# Shaping a minibinder against a Paenibacillus DUF4367 protein

A tyrosine lies among the strands of the DUF4367 domain-containing protein from Paenibacillus, in a patch that mixes greasy side chains with small hydroxyl-bearing ones. This protein is our target, and a helical minibinder of 74 residues is modelled across that patch and the surrounding strands and loops.

Target sequence: MYKRLRILLILSAFILLTSCSSNDKTDTGYGKPENATRMVITEDGLKWDIDKSAPSFEDTIKQVSFNVKQIKLPFPPTNTSASIIKAPFDMIQLTYASLEMGCQLILVESNSEDTSEPEGKSGPKLRDGTPTWIQSDSAMSALYWRKDGLTYLLMSQRVRDHSFVPLYNEEDLAVIADSLY

Starting binder sequence: PTVEEYAEKIRQAKTVEEIERIASEAFAALPSAEDIEQIVLTLAERLSKEEFNKRLYRFMKTWVKADFARLVFG

This is the structural model for those sequences.
Amino acid sequence: MYKRLRILLILSAFILLTSCSSNDKTDTGYGKPENATRMVITEDGLKWDIDKSAPSFEDTIKQVSFNVKQIKLPFPPTNTSASIIKAPFDMIQLTYASLEMGCQLILVESNSEDTSEPEGKSGPKLRDGTPTWIQSDSAMSALYWRKDGLTYLLMSQRVRDHSFVPLYNEEDLAVIADSLY
Amino acid sequence: PTVEEYAEKIRQAKTVEEIERIASEAFAALPSAEDIEQIVLTLAERLSKEEFNKRLYRFMKTWVKADFARLVFG
């Protein structure tokens, strides 16, 4: 409870301190800090741990072998990050967070050659007819699909009290998926 | 447990079900993307391509939830 009030105050001050160019919020991306790539809780609320020596979000997405799709966000982010996970194929996780809302939206993309039956029940079809699968639970909403030799998992959650709940329902996730660029 | 201890447990496991259990535990417990990458590579060694691909995003969901919980709640 008290953390939410502190978070709002911090977000207001943080926004004022970062008001420069129109791209400052998106260009201050969180690559791979030395020991942390995530939000940390401070006495003044949630804060990203920034490592200036890490690759930028833009430089990170160029390192995978496929064209990385990005989210047209339905909220103004305070923090973004991209994290590459190497395997027998390329995999990248994009994280978009709002400290003001206490929420995140995550997109995982990979070029794994997955032909297995997807988990979950049928979700909304994308505008181009692409089928999706719902992989949500009580803590997050999640939508999975395959297109053009890539696999995608889109997840959303927000803080509620001392727990997490879905941020968007699956129909809204499908709209977000249709807006990837 | 350390990332190497989890990796060794996965290498020694006898069934896919046991690998899944250990991997889910590891993804819930390990704090960094570098640790998760090592577990992913270990799984790719132990599982067939089909077995691995079928389960990958379930493991990633587990880690995303655990990682955010650690940041927010400690």

Every interface here is a computed model, and every effect on binding is predicted from those models rather than measured.

The binder's fourth helix runs from a target loop at Glu113, past that tyrosine, Tyr144, to the target's Phe164. Its third helix lies beside target Lys86, Ala87 and Pro88. Each round makes one or two swaps in the best design so far, the incumbent, and ranks the variant against it. Swaps always refer to binder residues.

## The fourth helix across the strands

Round 1 tries p.Tyr57His. Its status: predicted affinity diminished versus the incumbent. From the fourth helix, the binder's Tyr57 rests against target Val108, Tyr144, Thr151 and Leu153, and hydrogen bonds to Ser110 and Thr151. Histidine keeps only the contact with Tyr144. The binder also shifts, and its distant Phe73 leaves target Phe164. The smaller, more polar ring probably covers too little of this largely hydrophobic patch.

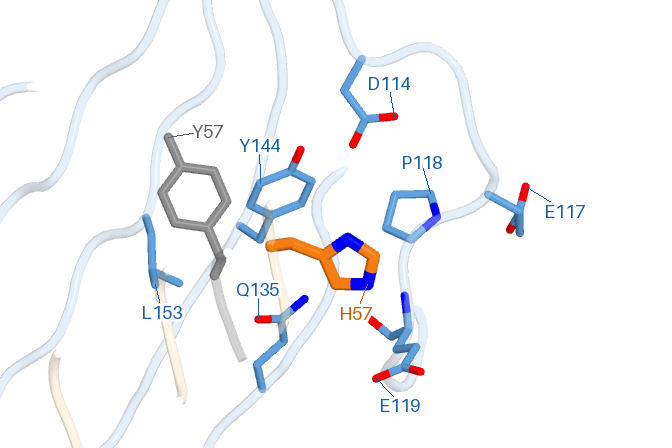
The p.Tyr57His swap, with the old side chain gray, the new one orange, and target residues including Gln135, Tyr144 and Leu153 blue. Dashes in these pictures mark polar contacts in a single prediction; some don't hold up in repeat predictions, and the text doesn't count them.

In round 2, p.Tyr57Leu is predicted to weaken binding. Leucine touches target Met91 and Tyr144 but gives up Val108, Thr151, Leu153 and the hydrogen bonds. The pose moves, and binder Lys61 no longer leans on target Gln135. Hydrophobicity alone seems insufficient at position 57, since a branched aliphatic group lacks the reach and broad face of the tyrosine.

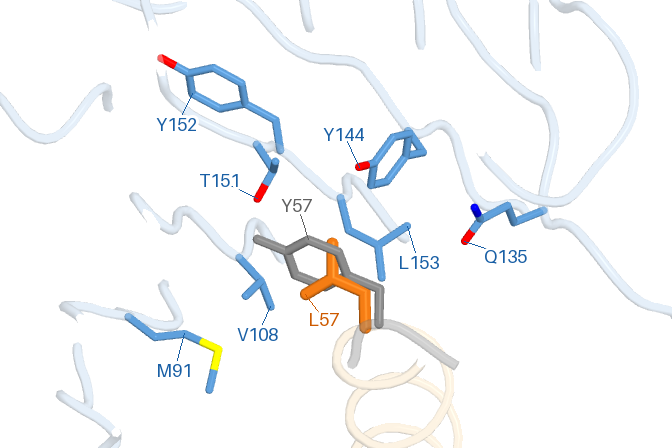
The p.Tyr57Leu swap with target Met91, Val108, Tyr144, Thr151 and Leu153.

In round 3, the computed effect of p.Phe68Asp on binding is detrimental. Farther along the helix, the binder's Phe68 lies against target Gln104, Gln157, Val159 and Phe164, whereas aspartate reaches only Phe164. In the altered pose, binder Asp67 gains a salt bridge to target Arg38, but binder Glu37 loses its hydrogen bond to the backbone of target Lys86. A short carboxylate that prefers water is likely a poor substitute for a ring covering this much surface. The starting design remains the incumbent.

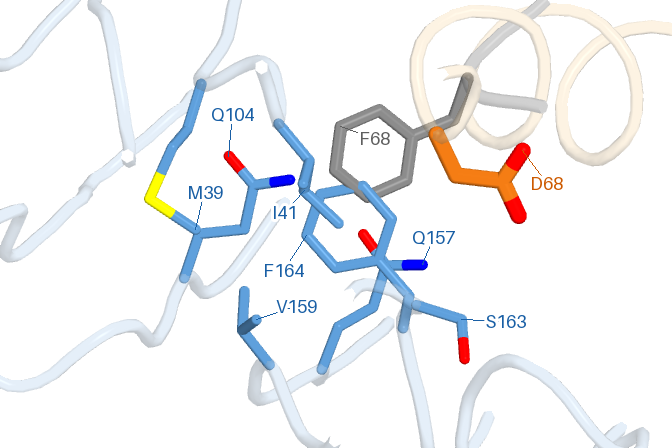
The p.Phe68Asp swap with target Gln104, Gln157, Val159 and Phe164.

Round 4 brings the pair p.Asn53His/p.Val72Ile. Its status: predicted affinity improved over the incumbent. Early in the fourth helix, binder Asn53 hydrogen bonds to the backbone of target Glu113 and touches Asp114. Histidine trades that bond for wider contact, meeting target Phe89, Ser112 and Asp114. At the helix's other end, binder Val72 touches target Val159 and Phe164, while isoleucine keeps Val159 and loses Phe164.

The histidine ring's fit among the target loops is a plausible source of the gain, but neither swap is tested alone, so neither can take the credit. Both carry forward.

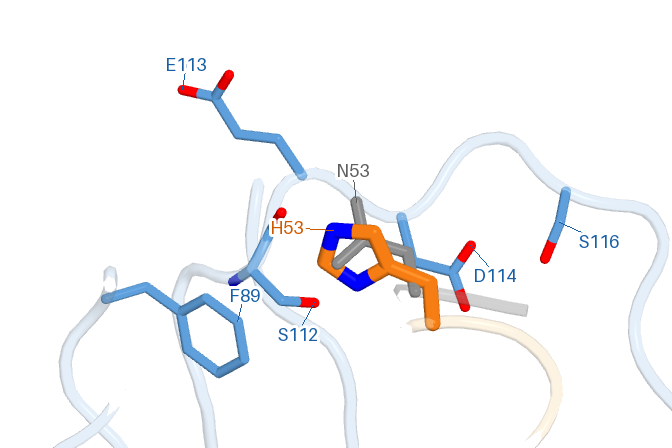
The p.Asn53His swap with target Phe89, Ser112, Glu113 and Asp114.

In round 5, p.Tyr57Leu/p.Ala69Asp is predicted to weaken binding greatly. Leucine holds on to target Tyr144 and Leu153 but loses the tyrosine's contacts with Val108, Ser110 and Thr151. Binder Asp69 touches target Phe164, as the alanine does, which now puts a charge beside a nonpolar ring. Leucine already ranks lower by itself in round 2. The aspartate may add a penalty, but the incumbent has changed since then, so its share is uncertain.

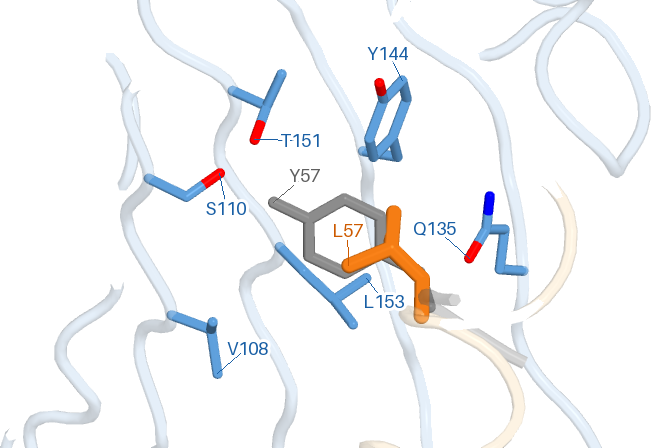
The p.Tyr57Leu swap with target Val108, Ser110, Tyr144, Thr151 and Leu153.

## Around the target's Phe89 loop

In round 6, the modelled effect of p.Leu56Ser on binding is strongly detrimental. The binder's Leu56, on the fourth helix, nestles against target Phe89 and Met91, while serine only grazes Phe89 and Ser112. The binder repositions, and Val40 and Leu41 of its third helix both come away from target Ala87. The leucine appears to supply nonpolar bulk that helps seat both helices against this loop.

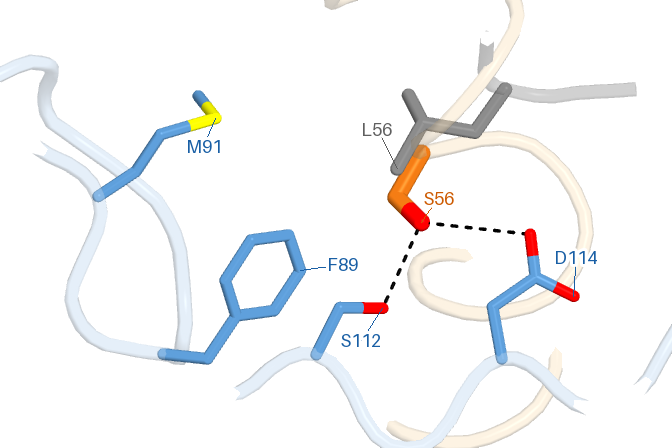
The p.Leu56Ser swap with target Phe89, Met91, Ser112 and Asp114.

Round 7 tries p.Leu56Trp/p.Arg70Gly. Its status: predicted affinity sharply diminished versus the incumbent. Tryptophan keeps target Phe89 and Met91 and extends to Val108, Ser110 and Ser112. Binder Arg70 has no consistent partner, and the glycine replacing it just brushes target Ile41. The pose changes, however, and the third helix loses its hold on target Ala87 and its hydrogen bond to Lys86.

A side chain can gain neighbors while the interface as a whole suffers. The indole may wedge the binder out of place, glycine may destabilize the fourth helix, or both.

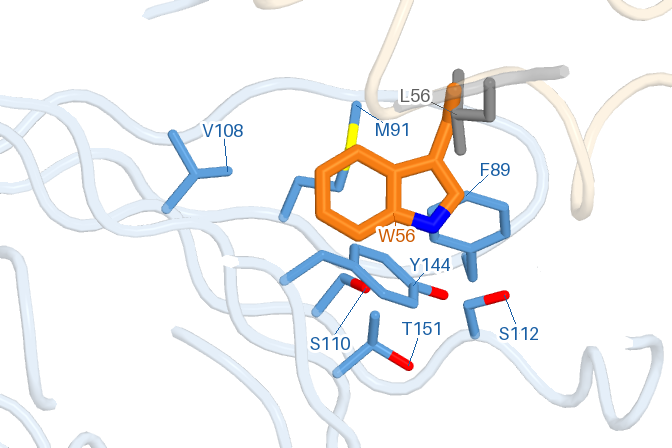
The p.Leu56Trp swap with target Phe89, Met91, Val108, Ser110 and Ser112.

In round 8, p.Val40Trp/p.Phe52Trp is expected to weaken binding substantially. On the third helix, binder position 40 exchanges target Ala87 for Ile85. On the fourth, position 52 moves from target Pro88 and Phe89 to Ala87 and Pro88. As the binder shifts, its Leu41 and Ala44 lose the loop, and its Glu37 meets target Lys86 through a salt bridge instead of a backbone hydrogen bond. Two indoles are probably more than this space accepts, though their separate effects are unknown. The round 4 design stays the incumbent.

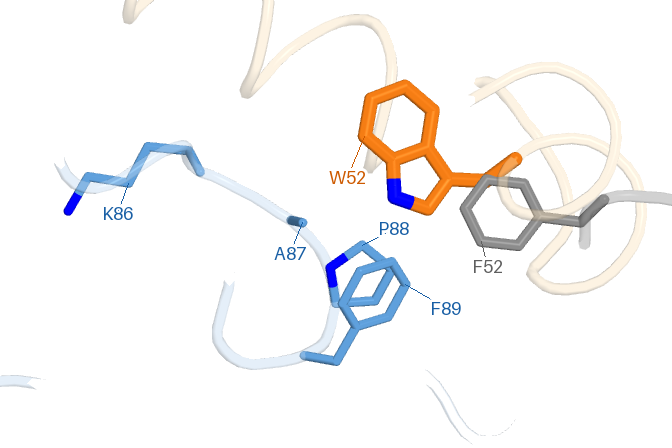
The p.Phe52Trp swap with target Lys86, Ala87, Pro88 and Phe89.

## The middle of the strand surface

In round 9, the predicted effect of p.Val64Leu on binding is strongly detrimental. The binder's Val64, midway along the fourth helix, fits against target Ile106, Met140 and Met155. The leucine variant cannot be placed reliably on the target, so there are no new contacts to explain the result. One possibility is that the helix sits too close here for a longer side chain.

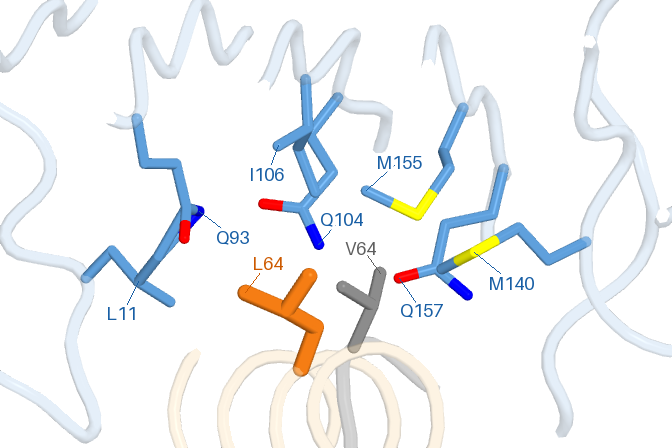
The p.Val64Leu swap with target Gln93, Ile106, Met140 and Met155.

Round 10 tries p.Tyr57Trp. Its status: predicted affinity improved over the incumbent. Tryptophan preserves the tyrosine's packing against target Val108, Tyr144, Thr151 and Leu153 and spreads onto Met91 and Ser110, although the hydrogen bonds to Ser110 and Thr151 disappear. Elsewhere, binder Leu71 gains target Trp48, and binder Phe52 loses target Pro88.

Taken with histidine and leucine, this suggests that the patch rewards coverage by a large aromatic face and can do without the hydroxyl. Trp57 joins the incumbent.

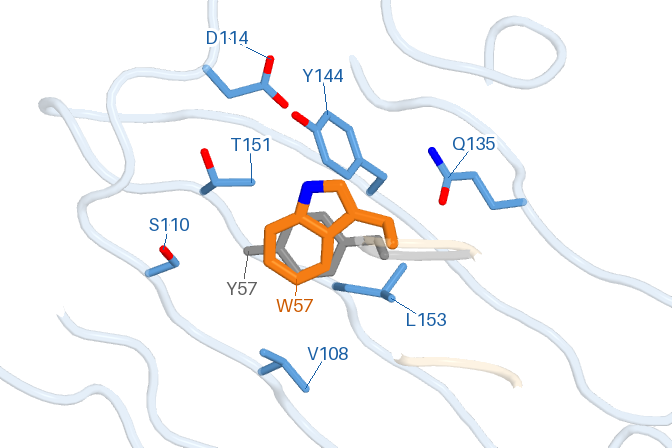
The p.Tyr57Trp swap with target Val108, Ser110, Tyr144, Thr151 and Leu153.

In round 11, p.Val64Leu, now alongside binder Trp57, is predicted to weaken binding greatly. Leucine retains target Met155 but loses Ile106 and Met140. The pose is displaced, separating binder Lys61 from target Met140 and binder Trp63 from target Gln93. Because the same swap fares badly in two backgrounds, a tight limit on size or shape seems likely. Even one added carbon can matter in a closely packed spot.

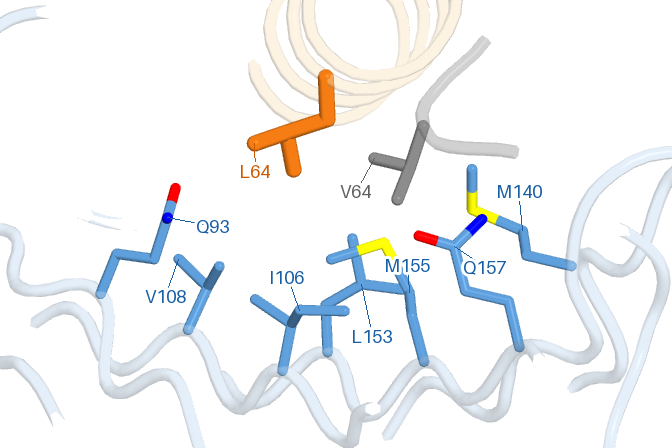
The p.Val64Leu swap with target Ile106, Val108, Met140, Leu153 and Met155.

## The rim of the interface

In round 12, the computed effect of p.Asp67Asn on binding is strongly favorable. The binder's Asp67, on the fourth helix, makes no lasting contact with the target, while asparagine settles against target Leu46. Binder loop residues Pro31 and Ser32 also reach target Ile41, and binder Met60 gains target Val108, though binder Leu71 and Ile72 leave target Leu99.

The swap removes a charge with almost no change in size. A neutral amide probably costs less to draw out of water beside a leucine, letting this edge close. Asn67 carries forward.

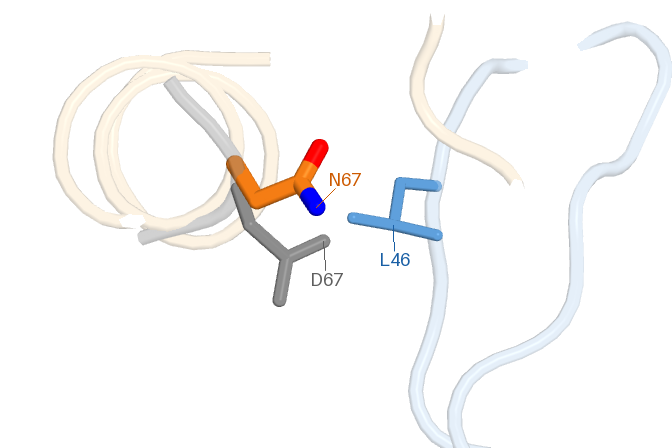
The p.Asp67Asn swap with target Leu46.

Round 13 tries p.Ala33Val. Its status: predicted affinity roughly retained from the incumbent. At this third-helix position, alanine and valine alike only skim target Ser83, Ile84 and Ile85. The added methyl groups apparently bury little surface, and the incumbent keeps its alanine.

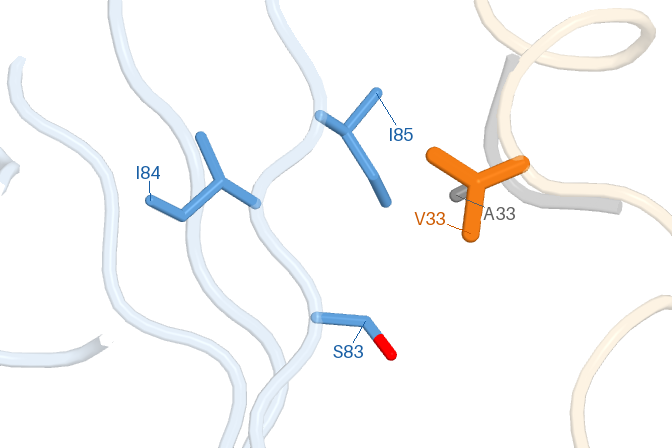
The p.Ala33Val swap with target Ser83, Ile84 and Ile85.

In round 14, p.Lys49Arg has essentially no predicted effect on binding. Near the start of the fourth helix, binder Lys49 lies against target Glu113 and forms a salt bridge with it. Arginine stays with the same partner but hydrogen bonds to its backbone. One polar interaction seems to replace another of similar worth, and lysine stays.

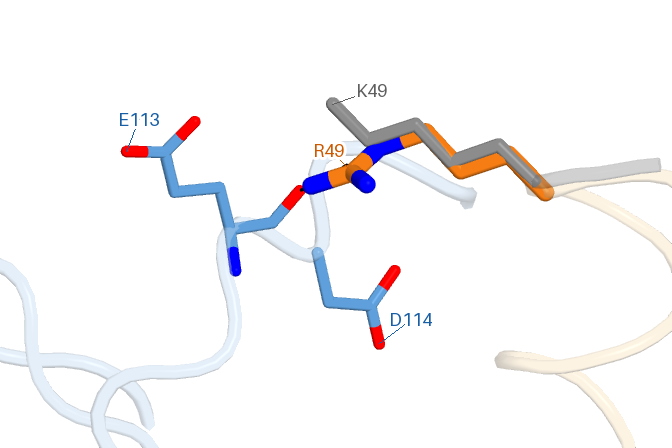
The p.Lys49Arg swap with target Glu113 and Asp114.

In round 15, the modelled effect of p.Asn67His on binding is detrimental. Histidine touches target Met39 in place of Leu46. Nearby, binder Leu71 loses target Leu46 and Lys47 while regaining Leu99, and binder Ser32 parts from target Ile41. Avoiding a negative charge thus looks like only part of the requirement at position 67, where the compact amide probably fits better than a ring.

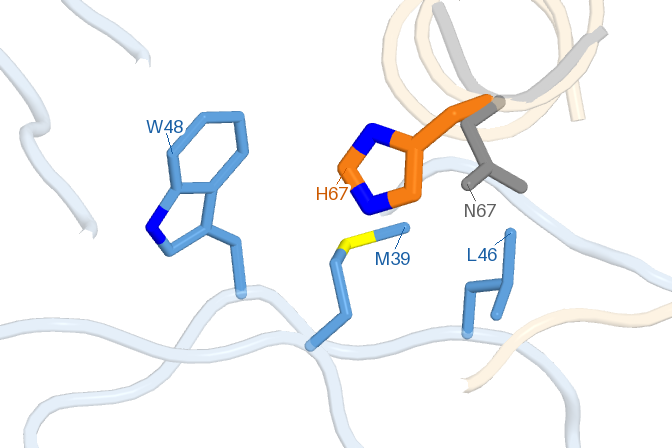
The p.Asn67His swap with target Met39, Leu46 and Trp48.

Round 16 tries p.Trp63His. Its status: predicted affinity about the same as the incumbent's. From the fourth helix, binder Trp63 rests on target Ile85 and Gln93, whereas histidine makes only glancing contact with Gln93. Binder Trp57 gains a hydrogen bond to target Asp114, but some packing is lost elsewhere. The contacts do not readily explain the tie, and the incumbent keeps Trp63.

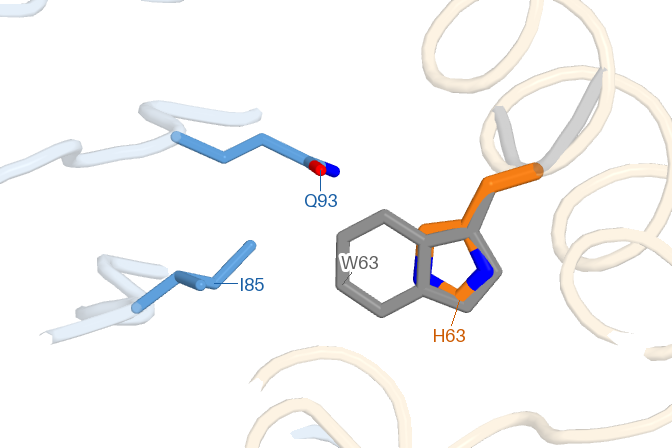
The p.Trp63His swap with target Ile85 and Gln93.

## The whole interface

The best design overall is the round 12 variant, carrying p.Asn53His/p.Tyr57Trp/p.Asp67Asn/p.Val72Ile. Its predicted binding is far better than that of the start, and its interface is modelled with confidence.

Final binder sequence: PTVEEYAEKIRQAKTVEEIERIASEAFAALPSAEDIEQIVLTLAERLSKEEFHKRLWRFMKTWVKANFARLIFG

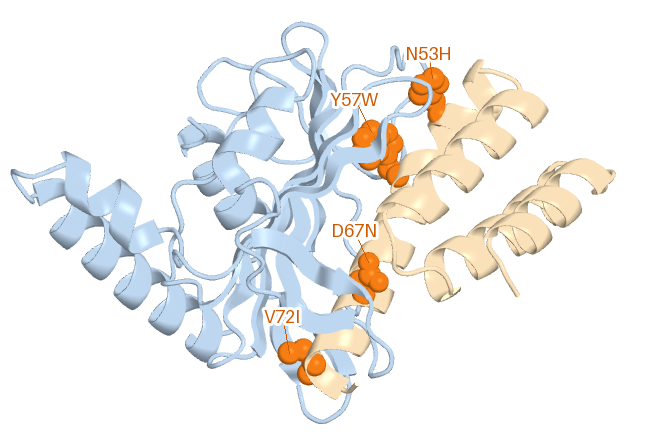
The final complex, with the target pale blue, the binder pale orange, and side chains that differ from the start as orange spheres.

The predictions favor a binder that lays a helix of well-sized hydrophobic side chains across the target's strands. Binder position 57 does best with a large aromatic, tryptophan ahead of tyrosine, over the target's Tyr144 patch. Around it, the models prefer leucine at 56 against target Phe89, compact valine at 64 against target Ile106, Met140 and Met155, and phenylalanine over aspartate at 68 near target Phe164.

At the rim, they favor a small neutral amide at binder position 67 beside target Leu46, and histidine at 53 with isoleucine at 72 as a pair. Binder Lys49, Arg58 and Lys65 form salt bridges with target Glu113, Glu119 and Asp137, respectively. Binder positions 33, 49 and 63 each tolerate the one alternative tried.

The predictions argue against shrinking binder positions 56 or 57, lengthening 64, placing aspartate at 67 or 68, or putting histidine at 67. With less certainty, since those swaps come in pairs, they also discourage crowding the target's Phe89 loop with tryptophan.